Antibody Fv design against a DUF2171 domain protein

The target is a DUF2171 domain-containing protein from Nitrososphaeria, possibly just one domain of it. The site spans strands, loops and part of a helix, and is rich in charged and polar side chains.

Target sequence: MSDAIVNWESIIHKNARTNDRGDAGNVIEVEEDTITLERGPTAEYVIPKSKVEGYNGAEVALDISLKELGQYRRK

Starting Fv, heavy and light chains: VH: EVQLVESGGGLVQPGGSLRLSCAASGFTIDNYLMHWVRQAPGKGLEWVGLIIDYIDKTIYDPKFQDRATISADNSKNTAYLQMNSLRAEDTAVYYCAREGLMSLYYWGQGTLVTVSS VL: DIQMTQSPSSLSASVGDRVTITCRASRDVSNYLNWYQQKPGKAPKVLIYYASALIEGVPSRFSGSGSGTDYTLTISSLQPEDFATYYCLQLDSFPDTFGQGTKVEIK

Predicted starting complex, target first:
């Protein structure tokens, strides 16, 4: 499977967008198999890299709807 | 693999109605924006509308608002376009598409609707 | 509604030529603009999203540029398989709207 992103570290601080045009917050951390998003002051989401569709240089595209985003919330 | 298959096209008389189907496989339609786009013979692409199924919302180009209805049946994983009060200018190939990467990334093959007496 | 105006409506070019197609939006679309290629009898396919991001598998001779209201698709060295009609689409605000298309013919 080809990687959706060539340099994963370049996405830190970039906005993320859900597959239904919703704002998923900003990337704050990249790990081996996941990225972490911060949405507002209190919500963090841990997203598998397999759910990243692409990166356009300004924002990260997710294969996750805004409804589905809650399933990835960090406790 | 993602696939979209339109059906339900054919010959319809002016003033008639038609219901087009877009059968999806490889994904569940309730998680994605599903679009309808048409193209009259020899003409350009024309956006008809979309459904955001999980919040039961539809959005249309205003020129179709009065006579188009987009819906979905999740048990059949199928989206629909109902067109009423058809006119000759509604003759077109009708495509469904699934959004991805803020683009119409996956397309069906299209189904031809011909409105003629 | 945002109107998208493409130019030219058609063009003829030779293999190897640099081809440029433009779209102008009636107001700022914030780079939420796609470029599509359509060959006769086929569904369109997206080449570029977010004005300049190349879809995986699309040849690197295709590029997109622009911002605000003015966007450009460039084919750096036209190939025989690039004979097609090209469309822009804005997705910044509903209704989503296509440009009228540009037919590229190979001499």
């Amino acid at each position: 499977m080809s990687d959706a992103i060539v340099n994963w570290e370049s996405i830190i601080h970039k906005n993320a967008r859900t597959n239904d045009r919703g704002d998923a917050g900003n990337v704050i951390e990249v790990e081996e198999d996941t990225i972490t998003l911060e949405r507002g002051p209190t919500a963090e989401y841990v997203i598998p890299k397999s759910k990243v569709e692409g990166y356009n240089g300004a924002e990260v595209a997710l294969d996750i709807s805004l409804k589905e985003l809650g399933q990835y919330r960090r406790k | 693999e993602v696939q979209l298959v339109e059906s339900g096209g054919g010959l319809v008389q002016p003033g008639g109605s038609l219901r087009l189907s877009c059968a999806a496989s490889g994904f569940t339609i309730d998680n994605y924006l599903m679009h309808w786009v048409r193209q009259a013979p020899g003409k350009g692409l024309e956006w008809v509308g979309l459904i955001i199924d999980y919040i039961d919302k539809t959005i249309y180009d205003p020129k179709f608002q009065d006579r188009a209805t987009i819906s979905a049946d999740n048990s059949k994983n199928t989206a629909y376009l109902q067109m009423n009060s058809l006119r000759a200018e509604d003759t077109a190939v009708y495509y469904c598409a699934r959004e991805g990467l803020m683009s119409l990334y996956y397309w069906g093959q299209g189904t031809l609707v011909t409105v003629s007496s | 509604d945002i109107q998208m105006t493409q130019s030219p409506s058609s063009l003829s070019a030779s293999v190897g030529d640099r081809v440029t197609i433009t779209c102008r939006a009636s107001r700022d679309v914030s780079n939420y603009l796609n470029w599509y290629q359509q060959k006769p009898g086929k569904a369109p396919k997206v080449l570029i999203y977010y004005a300049s991001a190349l879809i995986e598998g699309v040849p690197s001779r295709f590029s997109g540029s622009g911002s605000g209201t003015d966007y450009t698709l460039t084919i750096s060295s036209l190939q025989p398989e690039d004979f097609a009609t090209y469309y822009c689409l804005q997705l910044d605000s509903f209704p989503d709207t296509f440009g009228q298309g540009t037919k590229v013919e190979i001499k």

All structures and outcomes here are computed predictions, untested by experiment. Numbering is sequential along each chain and follows no antibody scheme. Each trial is compared with the parent sequence, the best design so far, and its edits carry forward only if it ranks higher.

1. Heavy Asn31Tyr changes a CDR-H1 residue that rests against target Glu68. The design ranks about level with the parent sequence, so Asn31 stays. Tyrosine keeps that contact and also reaches target Ser65, but the added contact seems to count for little.

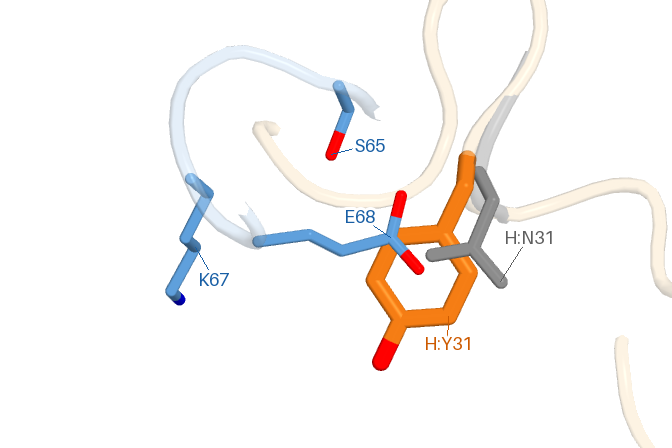
Heavy Asn31Tyr, with the old side chain in gray, the new one in orange, and target Ser65, Lys67 and Glu68 in blue. Each close-up shows one of several predicted models, with close polar atoms joined by dashes; only those that persist from model to model count as bonds in the text.

2. In heavy Leu33Gly + heavy Leu101Val, Leu33 of CDR-H1 lies against target Asp20 and Arg21, while Leu101 of CDR-H3 contacts target Glu53 and makes a backbone hydrogen bond to it. The pair ranks far lower. The Fv has no reliable placement on the target. Lost packing at 33 or a β-branched residue at 101 could be responsible.

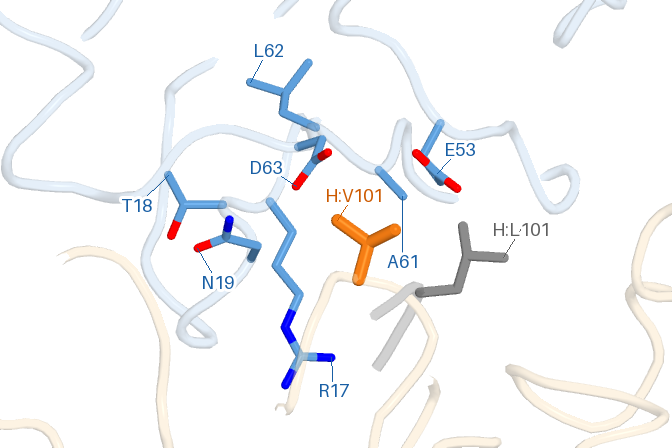
Heavy Leu101Val near target Asn19, Glu53, Ala61 and Asp63.

3. Heavy His35Gln + heavy Leu101Ser replaces a CDR-H1 histidine that grazes target Arg21 and the leucine on target Glu53. This ranks far below the parent sequence. Glutamine still grazes Arg21, and serine touches and hydrogen-bonds to Glu53, but heavy Met102 loses its contact with Arg21. Either edit may shift CDR-H3.

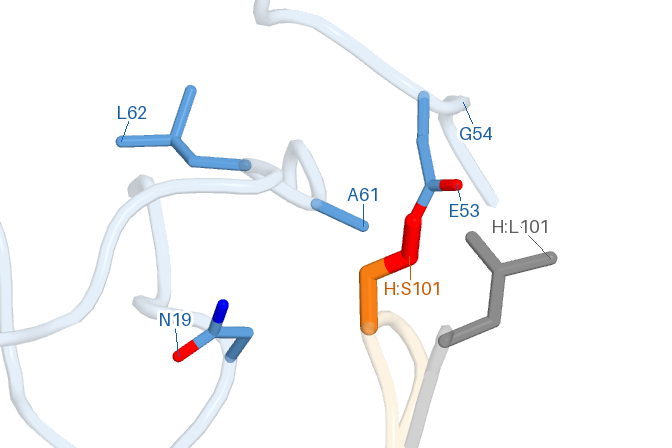
Heavy Leu101Ser with target Asn19, Glu53, Gly54 and Ala61.

4. Heavy Leu101Met + light Tyr32Lys alters the leucine on target Glu53 and a CDR-L1 tyrosine that hydrogen-bonds to target Arg17 and Glu59. The result ranks lower. Methionine preserves the leucine's contacts and adds target Ala61, whereas lysine finds no lasting partner. Losing the tyrosine's bonds is the likelier cause, though neither edit is tested alone.

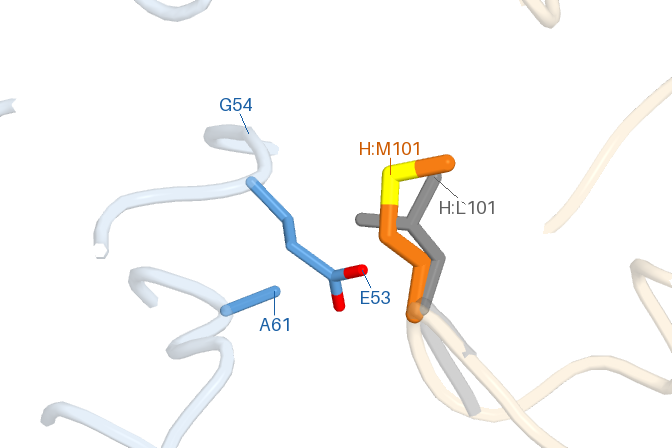
Heavy Leu101Met beside target Glu53, Gly54 and Ala61.

5. Heavy Leu101Tyr + heavy Ser103Ala falls within CDR-H3, where Leu101 meets target Glu53 and Ser103 has no consistent target contact. The design ranks much lower. Tyrosine retains the backbone bond and packing with Glu53, and alanine, like serine, has no regular partner, so the contacts do not explain the drop.

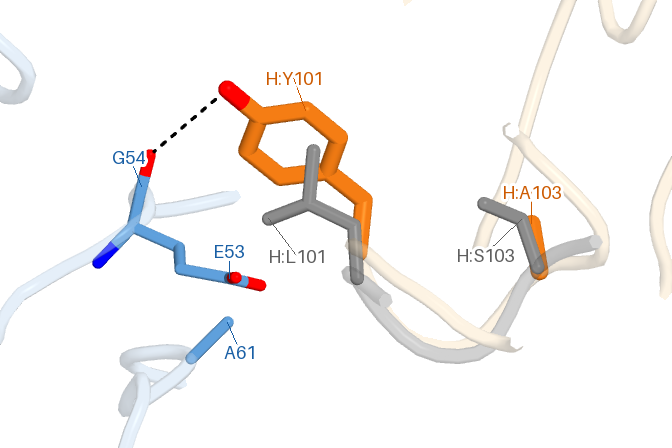
Heavy Leu101Tyr + heavy Ser103Ala with target Glu53, Gly54 and Ala61.

6. Light Glu56Asn edits a CDR-L2 residue that only brushes target Ser2. It ranks higher and becomes the parent sequence. Asparagine brushes Ser2 in the same way, so direct contacts give no reason. Removing a negative charge near target Asp3 may help.

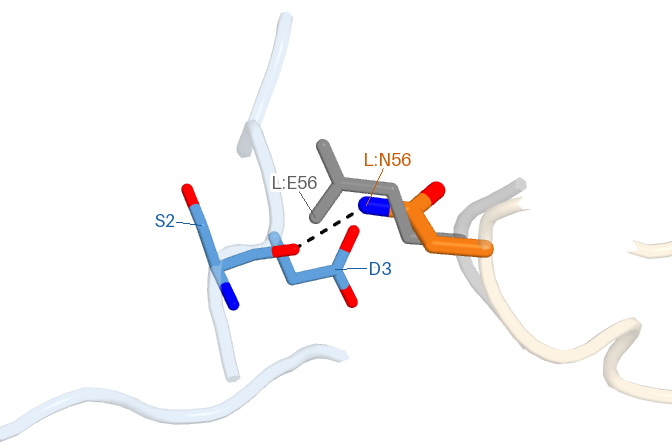
Light Glu56Asn near target Ser2 and Asp3.

7. Heavy Leu33Lys + heavy Tyr105Val changes the leucine against target Asp20 and Arg21, along with a CDR-H3 tyrosine that has no stable target contact. The variant ranks far lower, and its position on the target is uncertain. A positive charge beside Arg21 may be unfavorable, though Tyr105 could also matter by supporting its own loop.

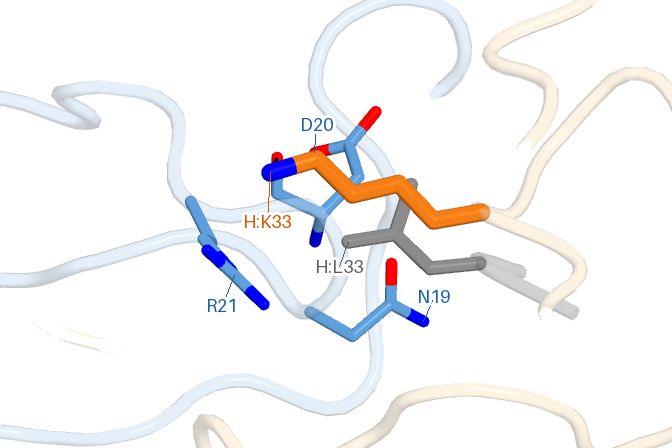
Heavy Leu33Lys beside target Asn19, Asp20 and Arg21.

8. Light Tyr49Phe removes the hydroxyl from a framework residue lying against target Asn56. The ranking is essentially unchanged, and the parent sequence keeps tyrosine. Phenylalanine makes the same contact, which suggests that the ring provides it and the hydroxyl is dispensable.

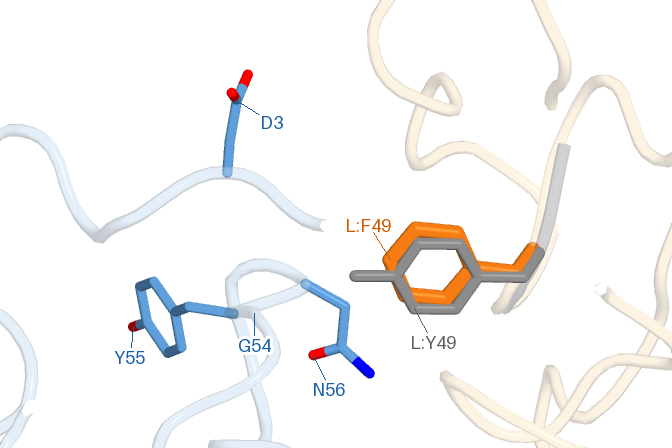
Light Tyr49Phe with target Asp3, Gly54, Tyr55 and Asn56.

9. Heavy Leu33Arg replaces the leucine that meets target Asp20 and Arg21. This single edit ranks far lower, and no well-defined complex is predicted. Although arginine could in principle pair with Asp20, the spot appears to need a nonpolar side chain of leucine's size.

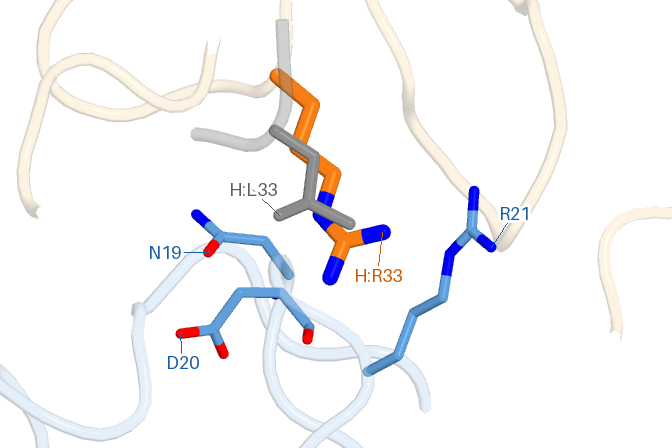
Heavy Leu33Arg near target Asn19, Asp20 and Arg21.

10. Heavy Leu33Ala + heavy Tyr54Phe edits neighbors of target Asp20. Leu33 lies against it and Arg21, while Tyr54 of CDR-H2 hydrogen-bonds to it and rests on both it and target Lys67. Together the edits rank far lower. The Fv cannot be placed with confidence, plausibly because alanine is too short to replace leucine's packing, although the lost hydroxyl may contribute.

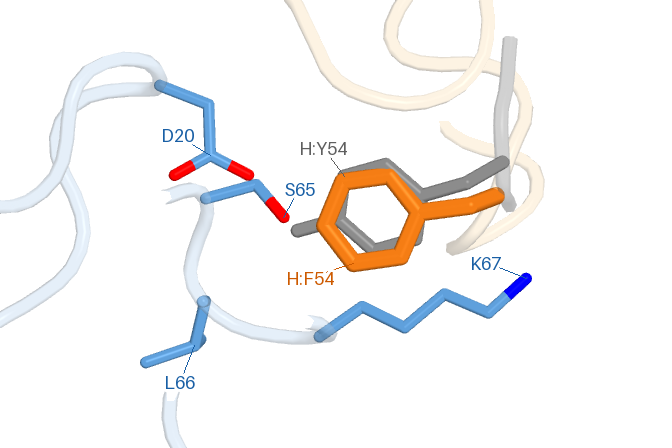
Heavy Tyr54Phe with target Asp20, Ser65, Leu66 and Lys67.

11. Heavy Leu33Asp + heavy Leu101Thr swaps out the leucine on target Asp20 and Arg21 and the one on target Glu53. The design falls far down the ranking and has no dependable docking geometry. Aspartate may be repelled by Asp20, and both edits reduce nonpolar surface.

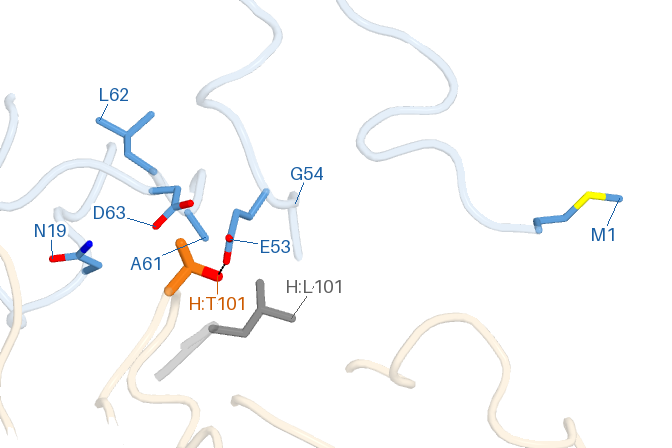
Heavy Leu101Thr among target Asn19, Glu53, Gly54, Ala61 and Asp63.

12. Heavy Leu101Phe + light Tyr50Ala changes the leucine on target Glu53 and a CDR-L2 tyrosine covering target Asn56 and Ala58. This combination ranks lower. Phenylalanine keeps the Glu53 contacts, but alanine reaches only Asn56. Heavy Met102 trades target Arg17 and Arg21 for Ala61, and heavy Glu99 stops packing against Arg21. The missing tyrosine ring, a displaced CDR-H3, or both may be the cause.

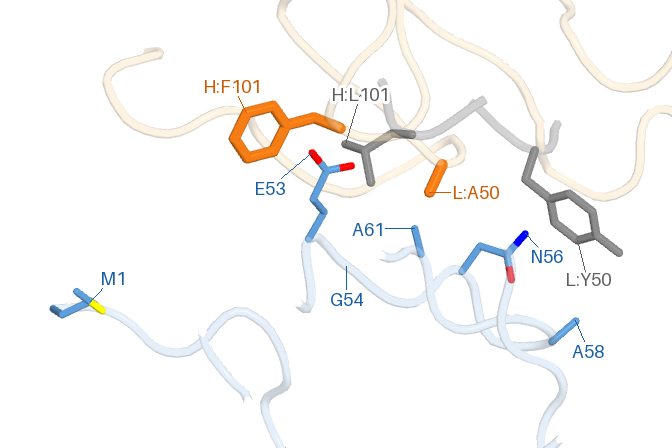
Heavy Leu101Phe + light Tyr50Ala with target Glu53, Asn56, Ala58 and Ala61.

13. In heavy Tyr32Pro + heavy Glu99Arg, Tyr32 of CDR-H1 touches target Asn19 and hydrogen-bonds to target Asp63, while Glu99 of CDR-H3 forms a salt bridge with target Arg21. The result ranks far lower, leaving the arrangement of the complex unresolved. Charge reversal probably repels Arg21, and proline may also distort CDR-H1.

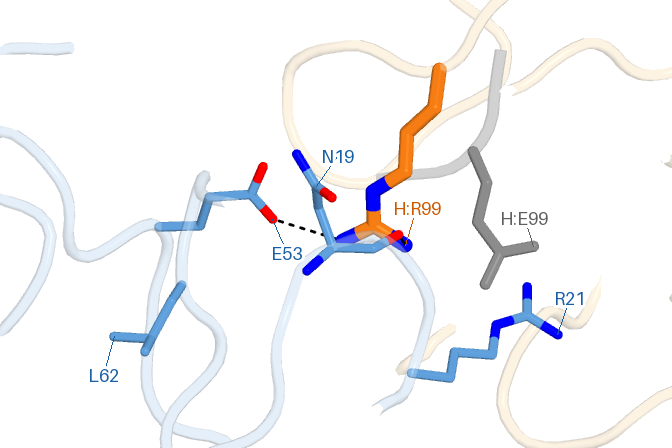
Heavy Glu99Arg near target Asn19, Arg21, Glu53 and Leu62.

14. Heavy Leu33Asp + light Asn56Pro replaces the leucine against target Asp20 and Arg21 and the asparagine that skims target Ser2. It ranks far below the parent sequence, with no trustworthy placement. The resemblance to trial 11 points toward the shared aspartate, but an effect of proline cannot be excluded.

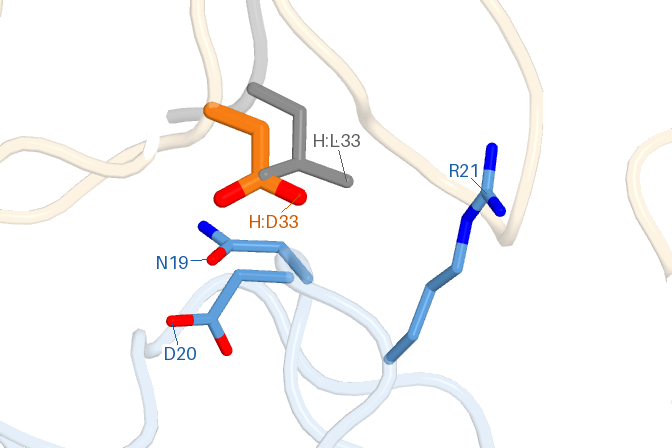
Heavy Leu33Asp beside target Asn19, Asp20 and Arg21.

15. Light Asp96Trp changes a CDR-L3 residue that forms a salt bridge with target Arg21. The design ranks much lower, and the prediction settles on no clear complex. Tryptophan removes a countercharge for Arg21 and probably crowds the space that the arginine occupies.

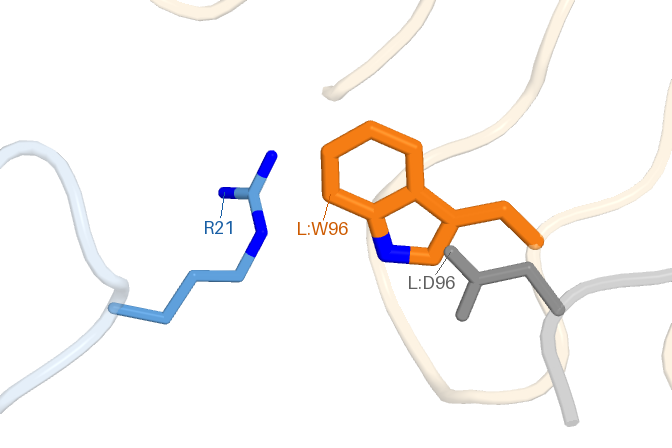
Light Asp96Trp with target Arg21.

16. Heavy Glu99Thr + light Asn56Glu replaces the heavy chain's salt-bridge partner for target Arg21 and restores the starting residue near target Ser2. The pair ranks lower. Threonine only grazes target Asn19, light Glu56 still brushes Ser2, and heavy Tyr54 loses its packing against target Asp20. The missing salt bridge probably matters, but trial 6 suggests that the reversion has a cost too.

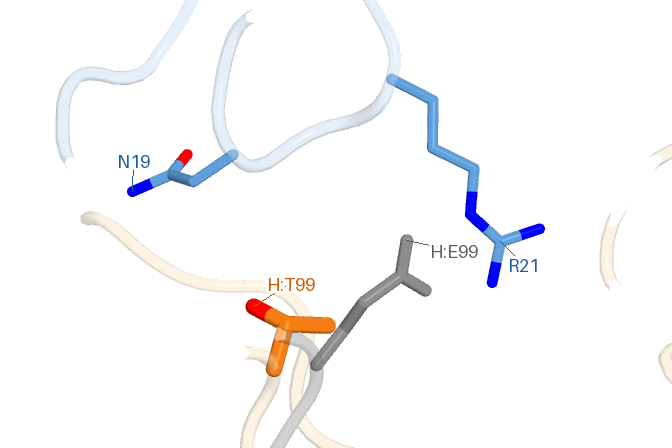
Heavy Glu99Thr near target Asn19 and Arg21.

17. Heavy Tyr32Arg + heavy Tyr54Gln replaces the tyrosine on target Asn19 and Asp63 and the one on target Asp20 and Lys67, each hydrogen-bonded to its aspartate. The design ranks higher, and both edits enter the parent sequence. Arginine forms a salt bridge with Asp63, while glutamine hydrogen-bonds to target Ser65 and stays against Lys67. Heavy Ile52 now meets Asp20, and heavy Glu99 loses packing against target Arg21. The new charge pair is a plausible reason, but the two edits' effects cannot be separated.

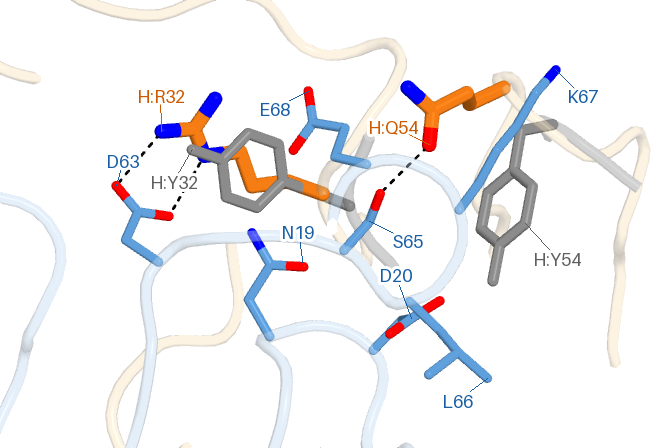
Heavy Tyr32Arg + heavy Tyr54Gln with target Asn19, Asp20, Asp63, Ser65 and Lys67.

18. Heavy Gln54Arg + light Tyr49Trp changes the glutamine at target Ser65 and Lys67 and the framework tyrosine on target Asn56. This ranks higher and becomes the parent sequence. Arginine gives up the Ser65 bond and only skims target Lys67 and Glu68, while tryptophan spreads across target Gly54, Tyr55, Asn56 and Ala61. Broader packing by the larger ring may explain the gain, although neither edit is tried alone.

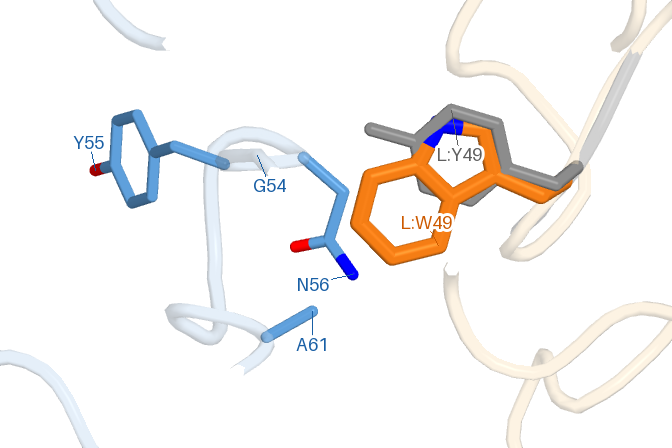
Light Tyr49Trp with target Gly54, Tyr55, Asn56 and Ala61.

The best design overall comes from trial 18 and ranks far higher than the start, with a confidently predicted interface. Its net edits are heavy Tyr32Arg + heavy Tyr54Arg + light Tyr49Trp + light Glu56Asn.

Final Fv: VH: EVQLVESGGGLVQPGGSLRLSCAASGFTIDNRLMHWVRQAPGKGLEWVGLIIDRIDKTIYDPKFQDRATISADNSKNTAYLQMNSLRAEDTAVYYCAREGLMSLYYWGQGTLVTVSS VL: DIQMTQSPSSLSASVGDRVTITCRASRDVSNYLNWYQQKPGKAPKVLIWYASALINGVPSRFSGSGSGTDYTLTISSLQPEDFATYYCLQLDSFPDTFGQGTKVEIK

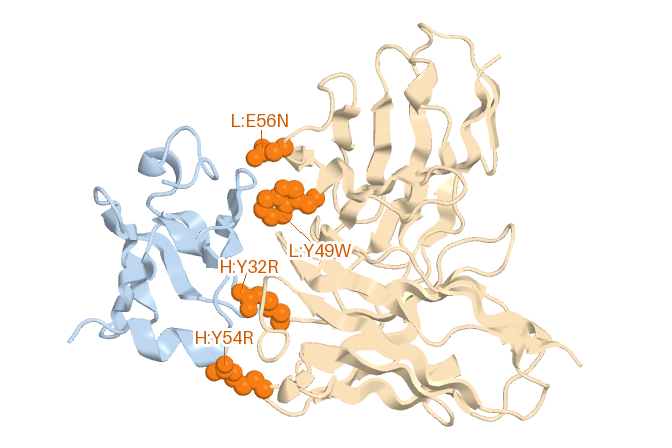
The final complex, with the target in pale blue, the binder in pale orange, and side chains that differ from the start as orange spheres.

The predictions favor a binder that surrounds target Arg21, with acidic side chains at heavy 99 and light 96, a backbone hydrogen bond from light Leu91, and packing from light Phe94 and heavy Leu33. Every design that replaces that leucine ranks far lower, whether with a small or a charged residue, though only arginine is tested alone.

On the target's strands, they favor keeping heavy Arg98 and Leu101 at target Glu53, and light Tyr32 at target Arg17 and Glu59. All replacements of heavy Leu101 rank lower, but always alongside another edit. Around target Asn56, the preferred design has aromatic rings, tryptophan at light 49 and tyrosine at light 50. It also pairs arginine at heavy 32 with target Asp63 and has neutral asparagine at light 56, while heavy 31 and 54 appear open to variation.

For predicted binding, the changes to avoid are shrinking or charging heavy 33, removing or reversing the negative charges around target Arg21, and stripping the rings from light 32 and 50.